Interviewer: The target is a flavin reductase-like domain protein from Hyphomicrobiales, possibly one domain of a longer chain. Its binding site spans helices, strands and loops, mixing charged and hydrophobic side chains.

The target sequence is: MSVVEGEASVPTSADELKRAFRDVFSQLASGVSVVTFWRGGNLHGFTATSVTSVSLVPPRVLFCVAQSSRSYASLSTGMSVGISILTSGQRELSDRFASKLAPGSYDDVELIGGTHRAPLIAGALGHLSADIVDLIPSGDHAIVLCDIHSAQAAGGGTPLLYHARNYHTIHQSS

The starting minibinder, 79 residues long, is: MIFRLDKEEYKEKLKELDEEGYSHITGIYDADSDSYFLFPSNIGNLSEEEIAEKIADELGLDYDDVLELVEDKFENLEF

This is the structural model for those sequences.
Amino acid sequence: MSVVEGEASVPTSADELKRAFRDVFSQLASGVSVVTFWRGGNLHGFTATSVTSVSLVPPRVLFCVAQSSRSYASLSTGMSVGISILTSGQRELSDRFASKLAPGSYDDVELIGGTHRAPLIAGALGHLSADIVDLIPSGDHAIVLCDIHSAQAAGGGTPLLYHARNYHTIHQSS
Amino acid sequence: MIFRLDKEEYKEKLKELDEEGYSHITGIYDADSDSYFLFPSNIGNLSEEEIAEKIADELGLDYDDVLELVEDKFENLEF
């Protein structure tokens, strides 16, 4: 037997483990959100599937951001961010905000009007206004812990979901 | 077949493909040109490198530039 089963069948390299981890995690269906903030008077943001509730009292969420991203370099404790939970009709926005390179501008992105401290994307399924209370480096990402000071759910729509590298939504059973 | 579309063309093409019953549709945004690559084919078994090669070859683009865009998307949507 010239094939060593342990060598061929055991993915022990760091690269093999990363691939297997990503394959497993791609099976965890997630809602899709966009995290937005102001920088120099301009809209910035990124797509996130890691938005997670942390606490009800006080209301807190977290999300993760790559430490290599321009968004991470722009985020600091005390900043305000908006979190917009996308509807199934907003996959173009999900794709657009999933780039580490910002376009020349996001001026064409429709935002909720008013005096919000951070931008919120119009037409989303729900909105959270948050203040960053901590950034916790963890491997190649950081956990961004936020206190919530405003929350609004929309009165309808279906969610944008991500599973197996594809976008989906929920179909209502009869 | 890979499309390169501006924002409005992309939104229209997505609706068209959905109505035609496509179940595997991938979009990758390119910030430098403010345009989208649209991949109406099953890419579930392709690596990021294979996806980037296919886009770069079909559209005559630099492989390393396309690979960065593909990697950016999947990092944002997986983590």

Designer: These structures and binding effects are model predictions, so experiments might show something different.

Interviewer: With that binder as the parent sequence, do Y29→D and K73→L improve complementarity at the interface?

Designer: No, predicted binding worsens greatly. In the parent, Y29 on strand 2 lies against the target's D95, R96 and P103, while K73 on helix 3 forms a salt bridge with D95. Removing that bridge and putting an acid near D95 could both hurt, but the mutant cannot be placed reliably on the target. The parent stays.

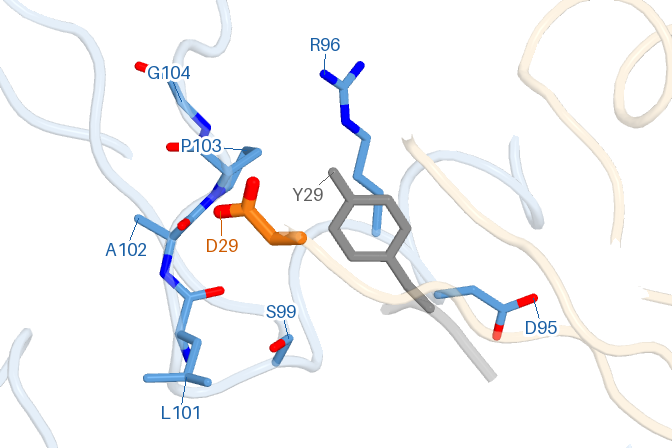
Y29→D is overlaid on the parent's pose near target D95, R96 and P103, with the old side chain gray, the new one orange and target residues blue. In every panel, a dashed line is a polar contact in that particular model; the discussion ignores those that don't recur across predictions.

Interviewer: Does binding survive E75→I and E78→Q, both on helix 3, intact?

Designer: Yes, it is predicted to stay about the same. E75 loses its salt bridge to target K100, and E78 its bridges to R22 and R165. The binder shifts, and Q78 meets target S26 and Y162 and hydrogen-bonds to the L28 backbone, which may compensate. Neither mutation is kept.

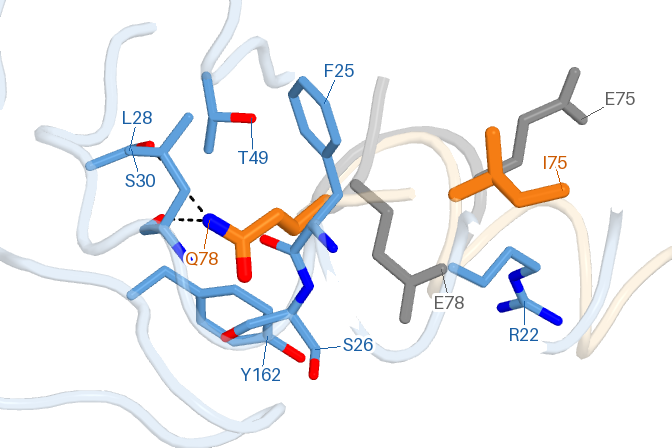
E78→Q and E75→I are shown with target R22, S26, L28 and Y162.

Interviewer: Will K7→R and G44→Y let the binder engage the target more strongly?

Designer: Yes, more strongly in the predictions. On helix 1, arginine's broad charged group keeps the salt bridge to target D108 and adds one to E92. Loop residue G44 has no steady contact, whereas tyrosine reaches out to hydrogen-bond with target S26 and Q27 and rest against A164. Either mutation or both may help, and this mutant becomes the parent sequence.

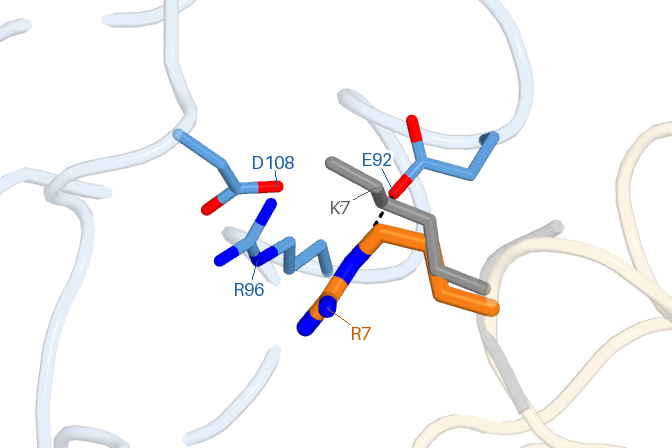
K7→R is shown with target E92, R96 and D108.

Interviewer: Is the mutant with R7→Q and E78→L a poorer binder than this parent?

Designer: Yes, it is predicted to be far poorer and is dropped. Q7 offers target E92 and D108 hydrogen bonds in place of salt bridges. L78 nestles against target F21, R22 and F25 but cannot pair with the charges of R22 and R165. Losing charge pairs at both positions probably outweighs the new packing.

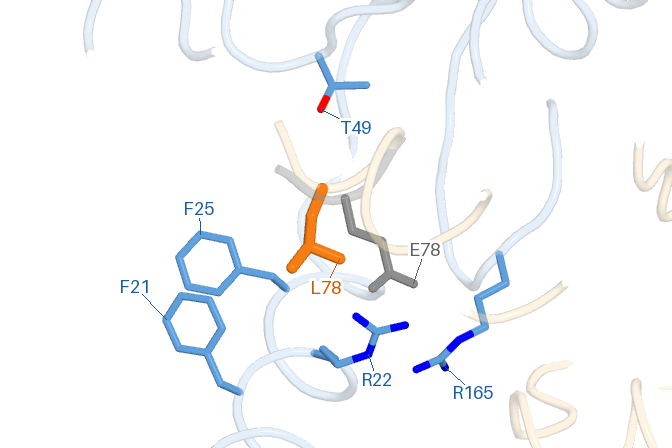
E78→L is shown with target F21, R22, F25 and R165.

Interviewer: Do E48→D and L77→M make the interface more complementary?

Designer: No, computed binding worsens, so the parent stays. On helix 2, D48 keeps the bridge to target R22 and adds one to R165. On helix 3, M77 touches the same target residues as leucine: V32, T47, Y162 and Y167. These contacts don't explain the decline, though flexible methionine may cost more to hold in place.

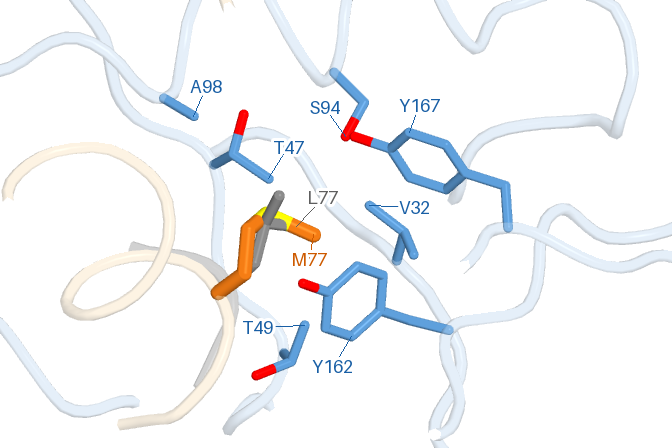
L77→M is shown with target V32, T47, Y162 and Y167.

Interviewer: Does binding come through L14→G and D72→F intact?

Designer: No, it is predicted to weaken, and neither is kept. Glycine gives up most of L14's contact with target R91 and may loosen helix 1. On helix 3, F72 lies along target A98, S99 and K100 but lacks aspartate's hydrogen bond to the K100 backbone.

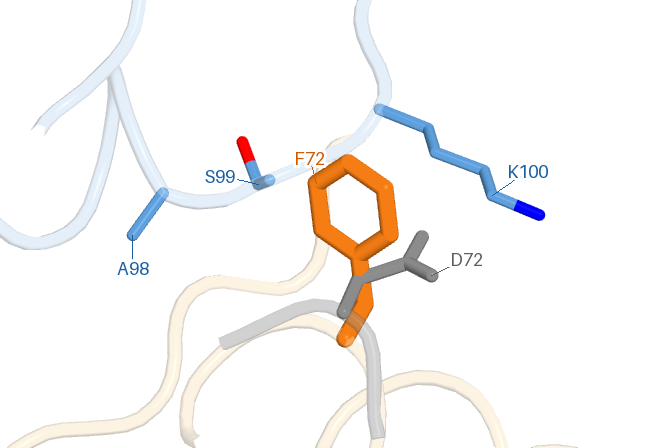
D72→F is shown with target A98, S99 and K100.

Interviewer: Will Y29→E and E78→L give the binder a stronger hold?

Designer: No, the expected hold is far weaker, and the pair is discarded. The mutations remove the ring that rests on target R96 and the acid that pairs with R22 and R165. No dependable bound arrangement emerges, so the new contacts are unknown.

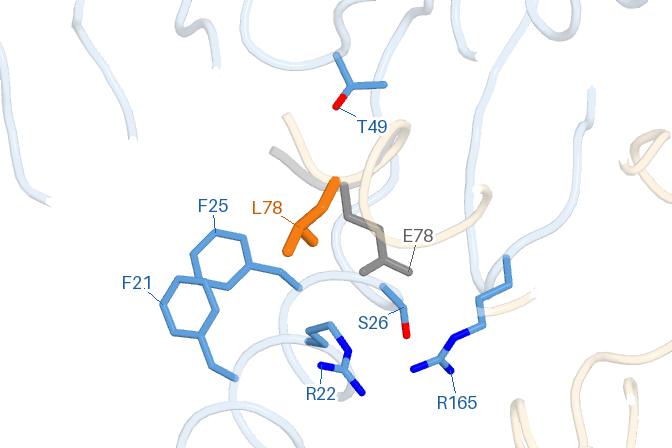
E78→L is shown with target R22, F25, S26 and R165.

Interviewer: Does the mutant with E48→M and E75→I bind less well than the parent sequence?

Designer: Yes, less well as modelled, so the parent stays. M48 still touches target R22, but without a salt bridge. I75 only grazes target A66 and H141, where glutamate fits closely, and loses the bridge to K100. Hydrophobic side chains seem a poor trade for this pair of acids.

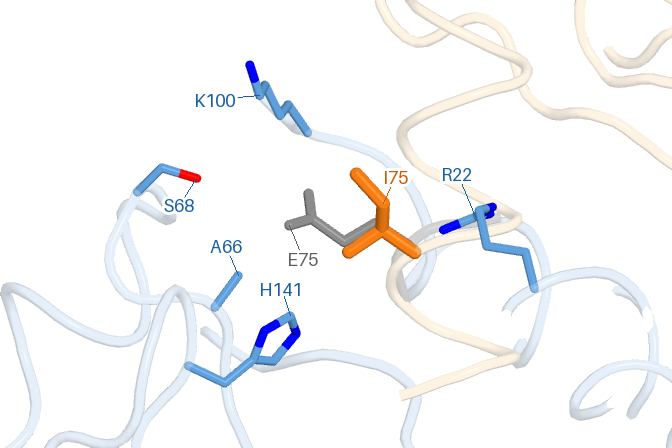
E75→I is shown with target A66, K100 and H141.

Interviewer: Do Y44→A and E78→Q improve the fit to the target?

Designer: No, predicted binding worsens, and both are dropped. Alanine cannot make tyrosine's hydrogen bonds to target S26 and Q27. Q78 exchanges its salt bridges for a hydrogen bond to the target's R22 backbone and contact with S26. Since an earlier mutant tolerates Q78, losing tyrosine is the likelier cause.

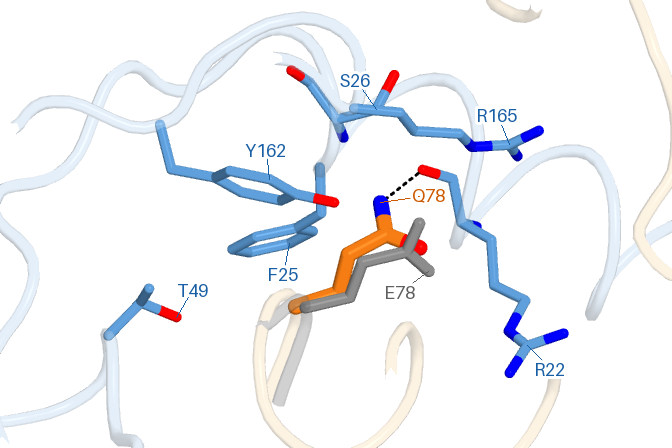
E78→Q is shown with target R22, S26, Y162 and R165.

Interviewer: Does binding withstand D18→P and E78→Q?

Designer: No, it weakens sharply in the predictions, so the parent stays. Position 18 has no steady target contact before or after, but proline may disrupt helix 1. Here Q78 only skims the target, and the binder's F79 loses contact with target F21 and R22. Both fold and interface may suffer.

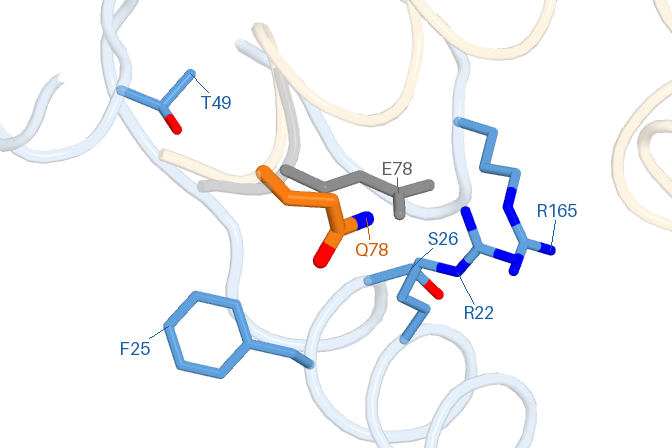
E78→Q is shown with target R22, F25, T49 and R165.

Interviewer: Will L14→R and I25→H strengthen engagement with the target?

Designer: No, computed engagement is weaker, and neither is kept. R14 gains a salt bridge to target D95 but puts a positive charge beside R91, which leucine touches without repulsion. On strand 2, both I25 and H25 make only glancing contact. The like charges are a plausible cause, though histidine could also unsettle the strand.

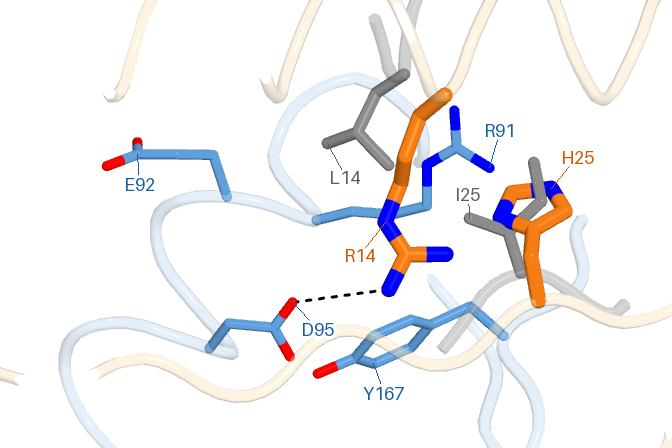
L14→R and I25→H are shown with target R91, E92, D95 and Y167.

Interviewer: Is the mutant with D72→E and F79→L a poorer binder than the parent sequence?

Designer: No, it is predicted to be about equivalent, though the parent stays. E72 preserves the hydrogen bond to the target's K100 backbone. At the binder's tail, L79 keeps contact with target H141 but not F21 or R22. The bridge from binder E75 to target K100 also goes, so neither it nor the terminal ring seems essential.

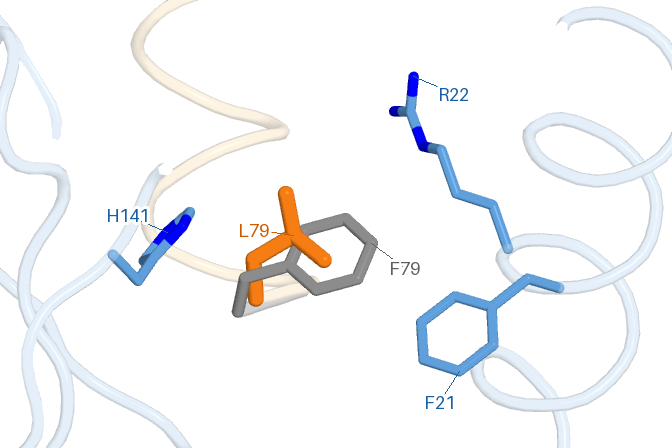
F79→L is shown with target F21, R22 and H141.

Interviewer: Do E75→L and L77→Q improve complementarity?

Designer: No, modelled binding is far worse, and both are discarded. L75 loses glutamate's contacts with target A66, H141 and K100. Q77 hydrogen-bonds to target S94 and Y167 but gives up leucine's contact with V32 and T47. Those bonds may not repay the cost of taking an amide out of water and into a largely hydrophobic pocket.

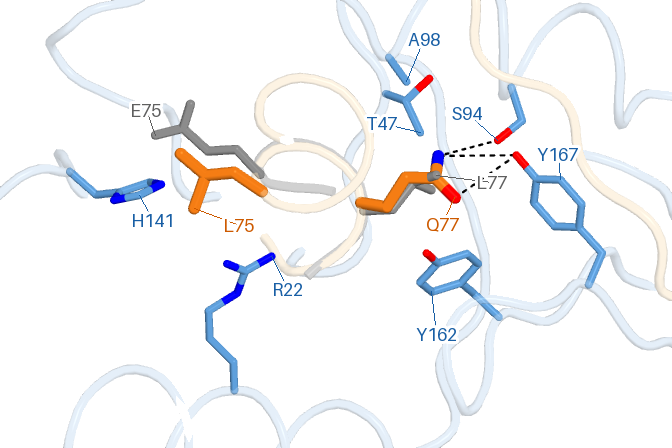
L77→Q and E75→L are shown with target T47, S94, H141, Y162 and Y167.

Interviewer: Does binding remain intact with Y29→P and L77→I?

Designer: No, it is predicted to weaken greatly, so the parent stays. P29 touches target S99 instead of R96, and proline, lacking a backbone NH, may distort strand 2. I77 branches nearer the backbone than leucine and loses contact with target V32. The bridge from binder R7 to target E92 disappears too.

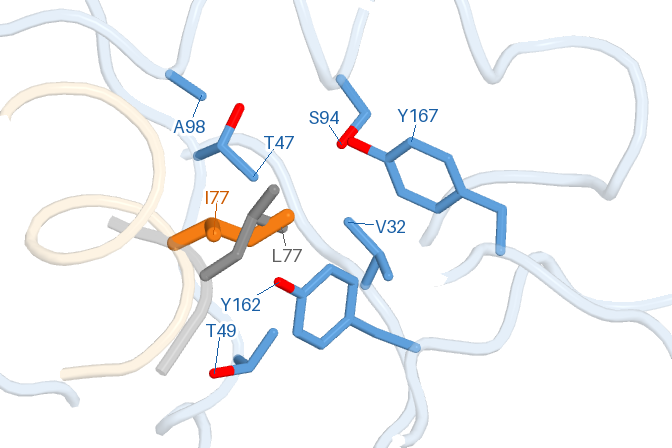
L77→I is shown with target V32, T47, Y162 and Y167.

Interviewer: Will D18→E and E48→D let the binder engage more strongly?

Designer: Yes, predicted binding is stronger, and this mutant becomes the parent sequence. The longer E18 just brushes target R91, where D18 has no steady contact. The shorter D48 bridges both R22 and R165 on the target, where E48 pairs only with R22. Neither mutation is isolated, but the result points to M77 as the liability in the earlier D48 mutant.

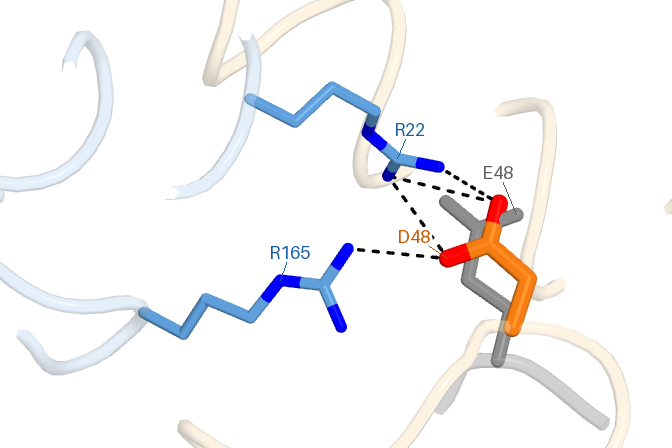
E48→D is shown with target R22 and R165.

Interviewer: Is the mutant with R7→M and I43→L a poorer binder than that parent?

Designer: Yes, poorer by prediction, and it is dropped. M7 still touches target E92 but forms no salt bridge with it or D108. In the loop, L43 retains little of isoleucine's contact with target R165. Either loss could matter.

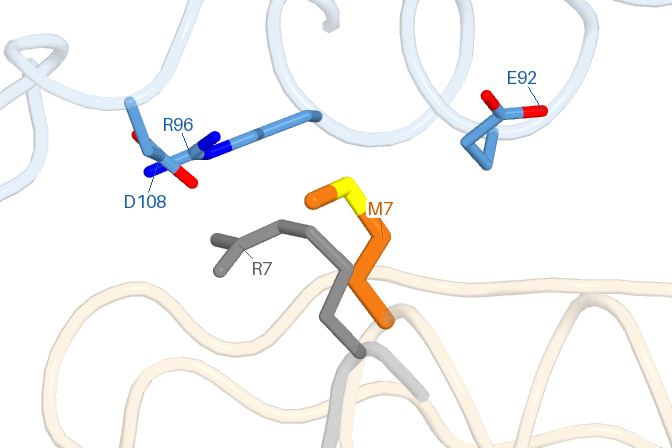
R7→M is shown with target E92, R96 and D108.

Interviewer: Which design comes out best overall?

Designer: The one carrying K7→R, D18→E, G44→Y and E48→D. It is predicted to bind far better than the start, with a confidently modelled interface.

Its sequence is: MIFRLDREEYKEKLKELEEEGYSHITGIYDADSDSYFLFPSNIYNLSDEEIAEKIADELGLDYDDVLELVEDKFENLEF

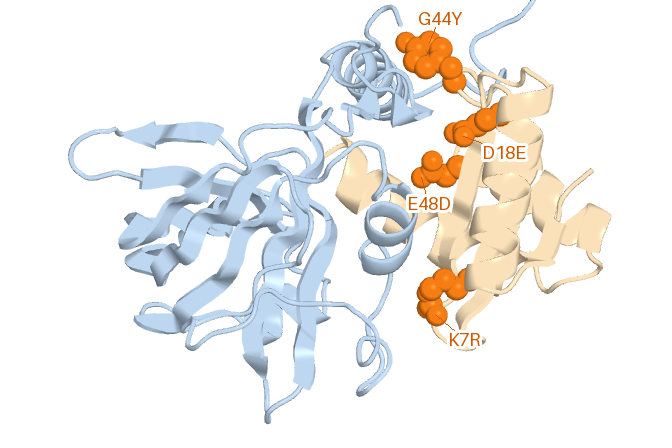
The final complex shows the target in pale blue and the binder in pale orange, with side chains that differ from the start as orange spheres.

Interviewer: What does this target want from a binder?

Designer: The predictions favor a hydrophobic anchor supported by matched charges. That means leucine at binder position 77, against target V32, T47, Y162 and Y167, and arginine at 7, facing target E92 and D108. Aspartate at 48 and glutamate at 78 suit target R22 and R165, although one mutant with a shifted pose tolerates glutamine at 78. Tyrosines are favored at 29, against target R96, and at 44, where the final design hydrogen-bonds to target Q27 and the D23 backbone. Binder positions 72 and 79 appear to accept conservative changes.

Because the mutations come in pairs, individual blame remains an inference. Still, the predictions argue against replacing the binder's L77 or Y29, removing the charge at 7, using leucine at 78, placing glycine or arginine at 14 beside target R91, or putting proline into helix 1 or strand 2.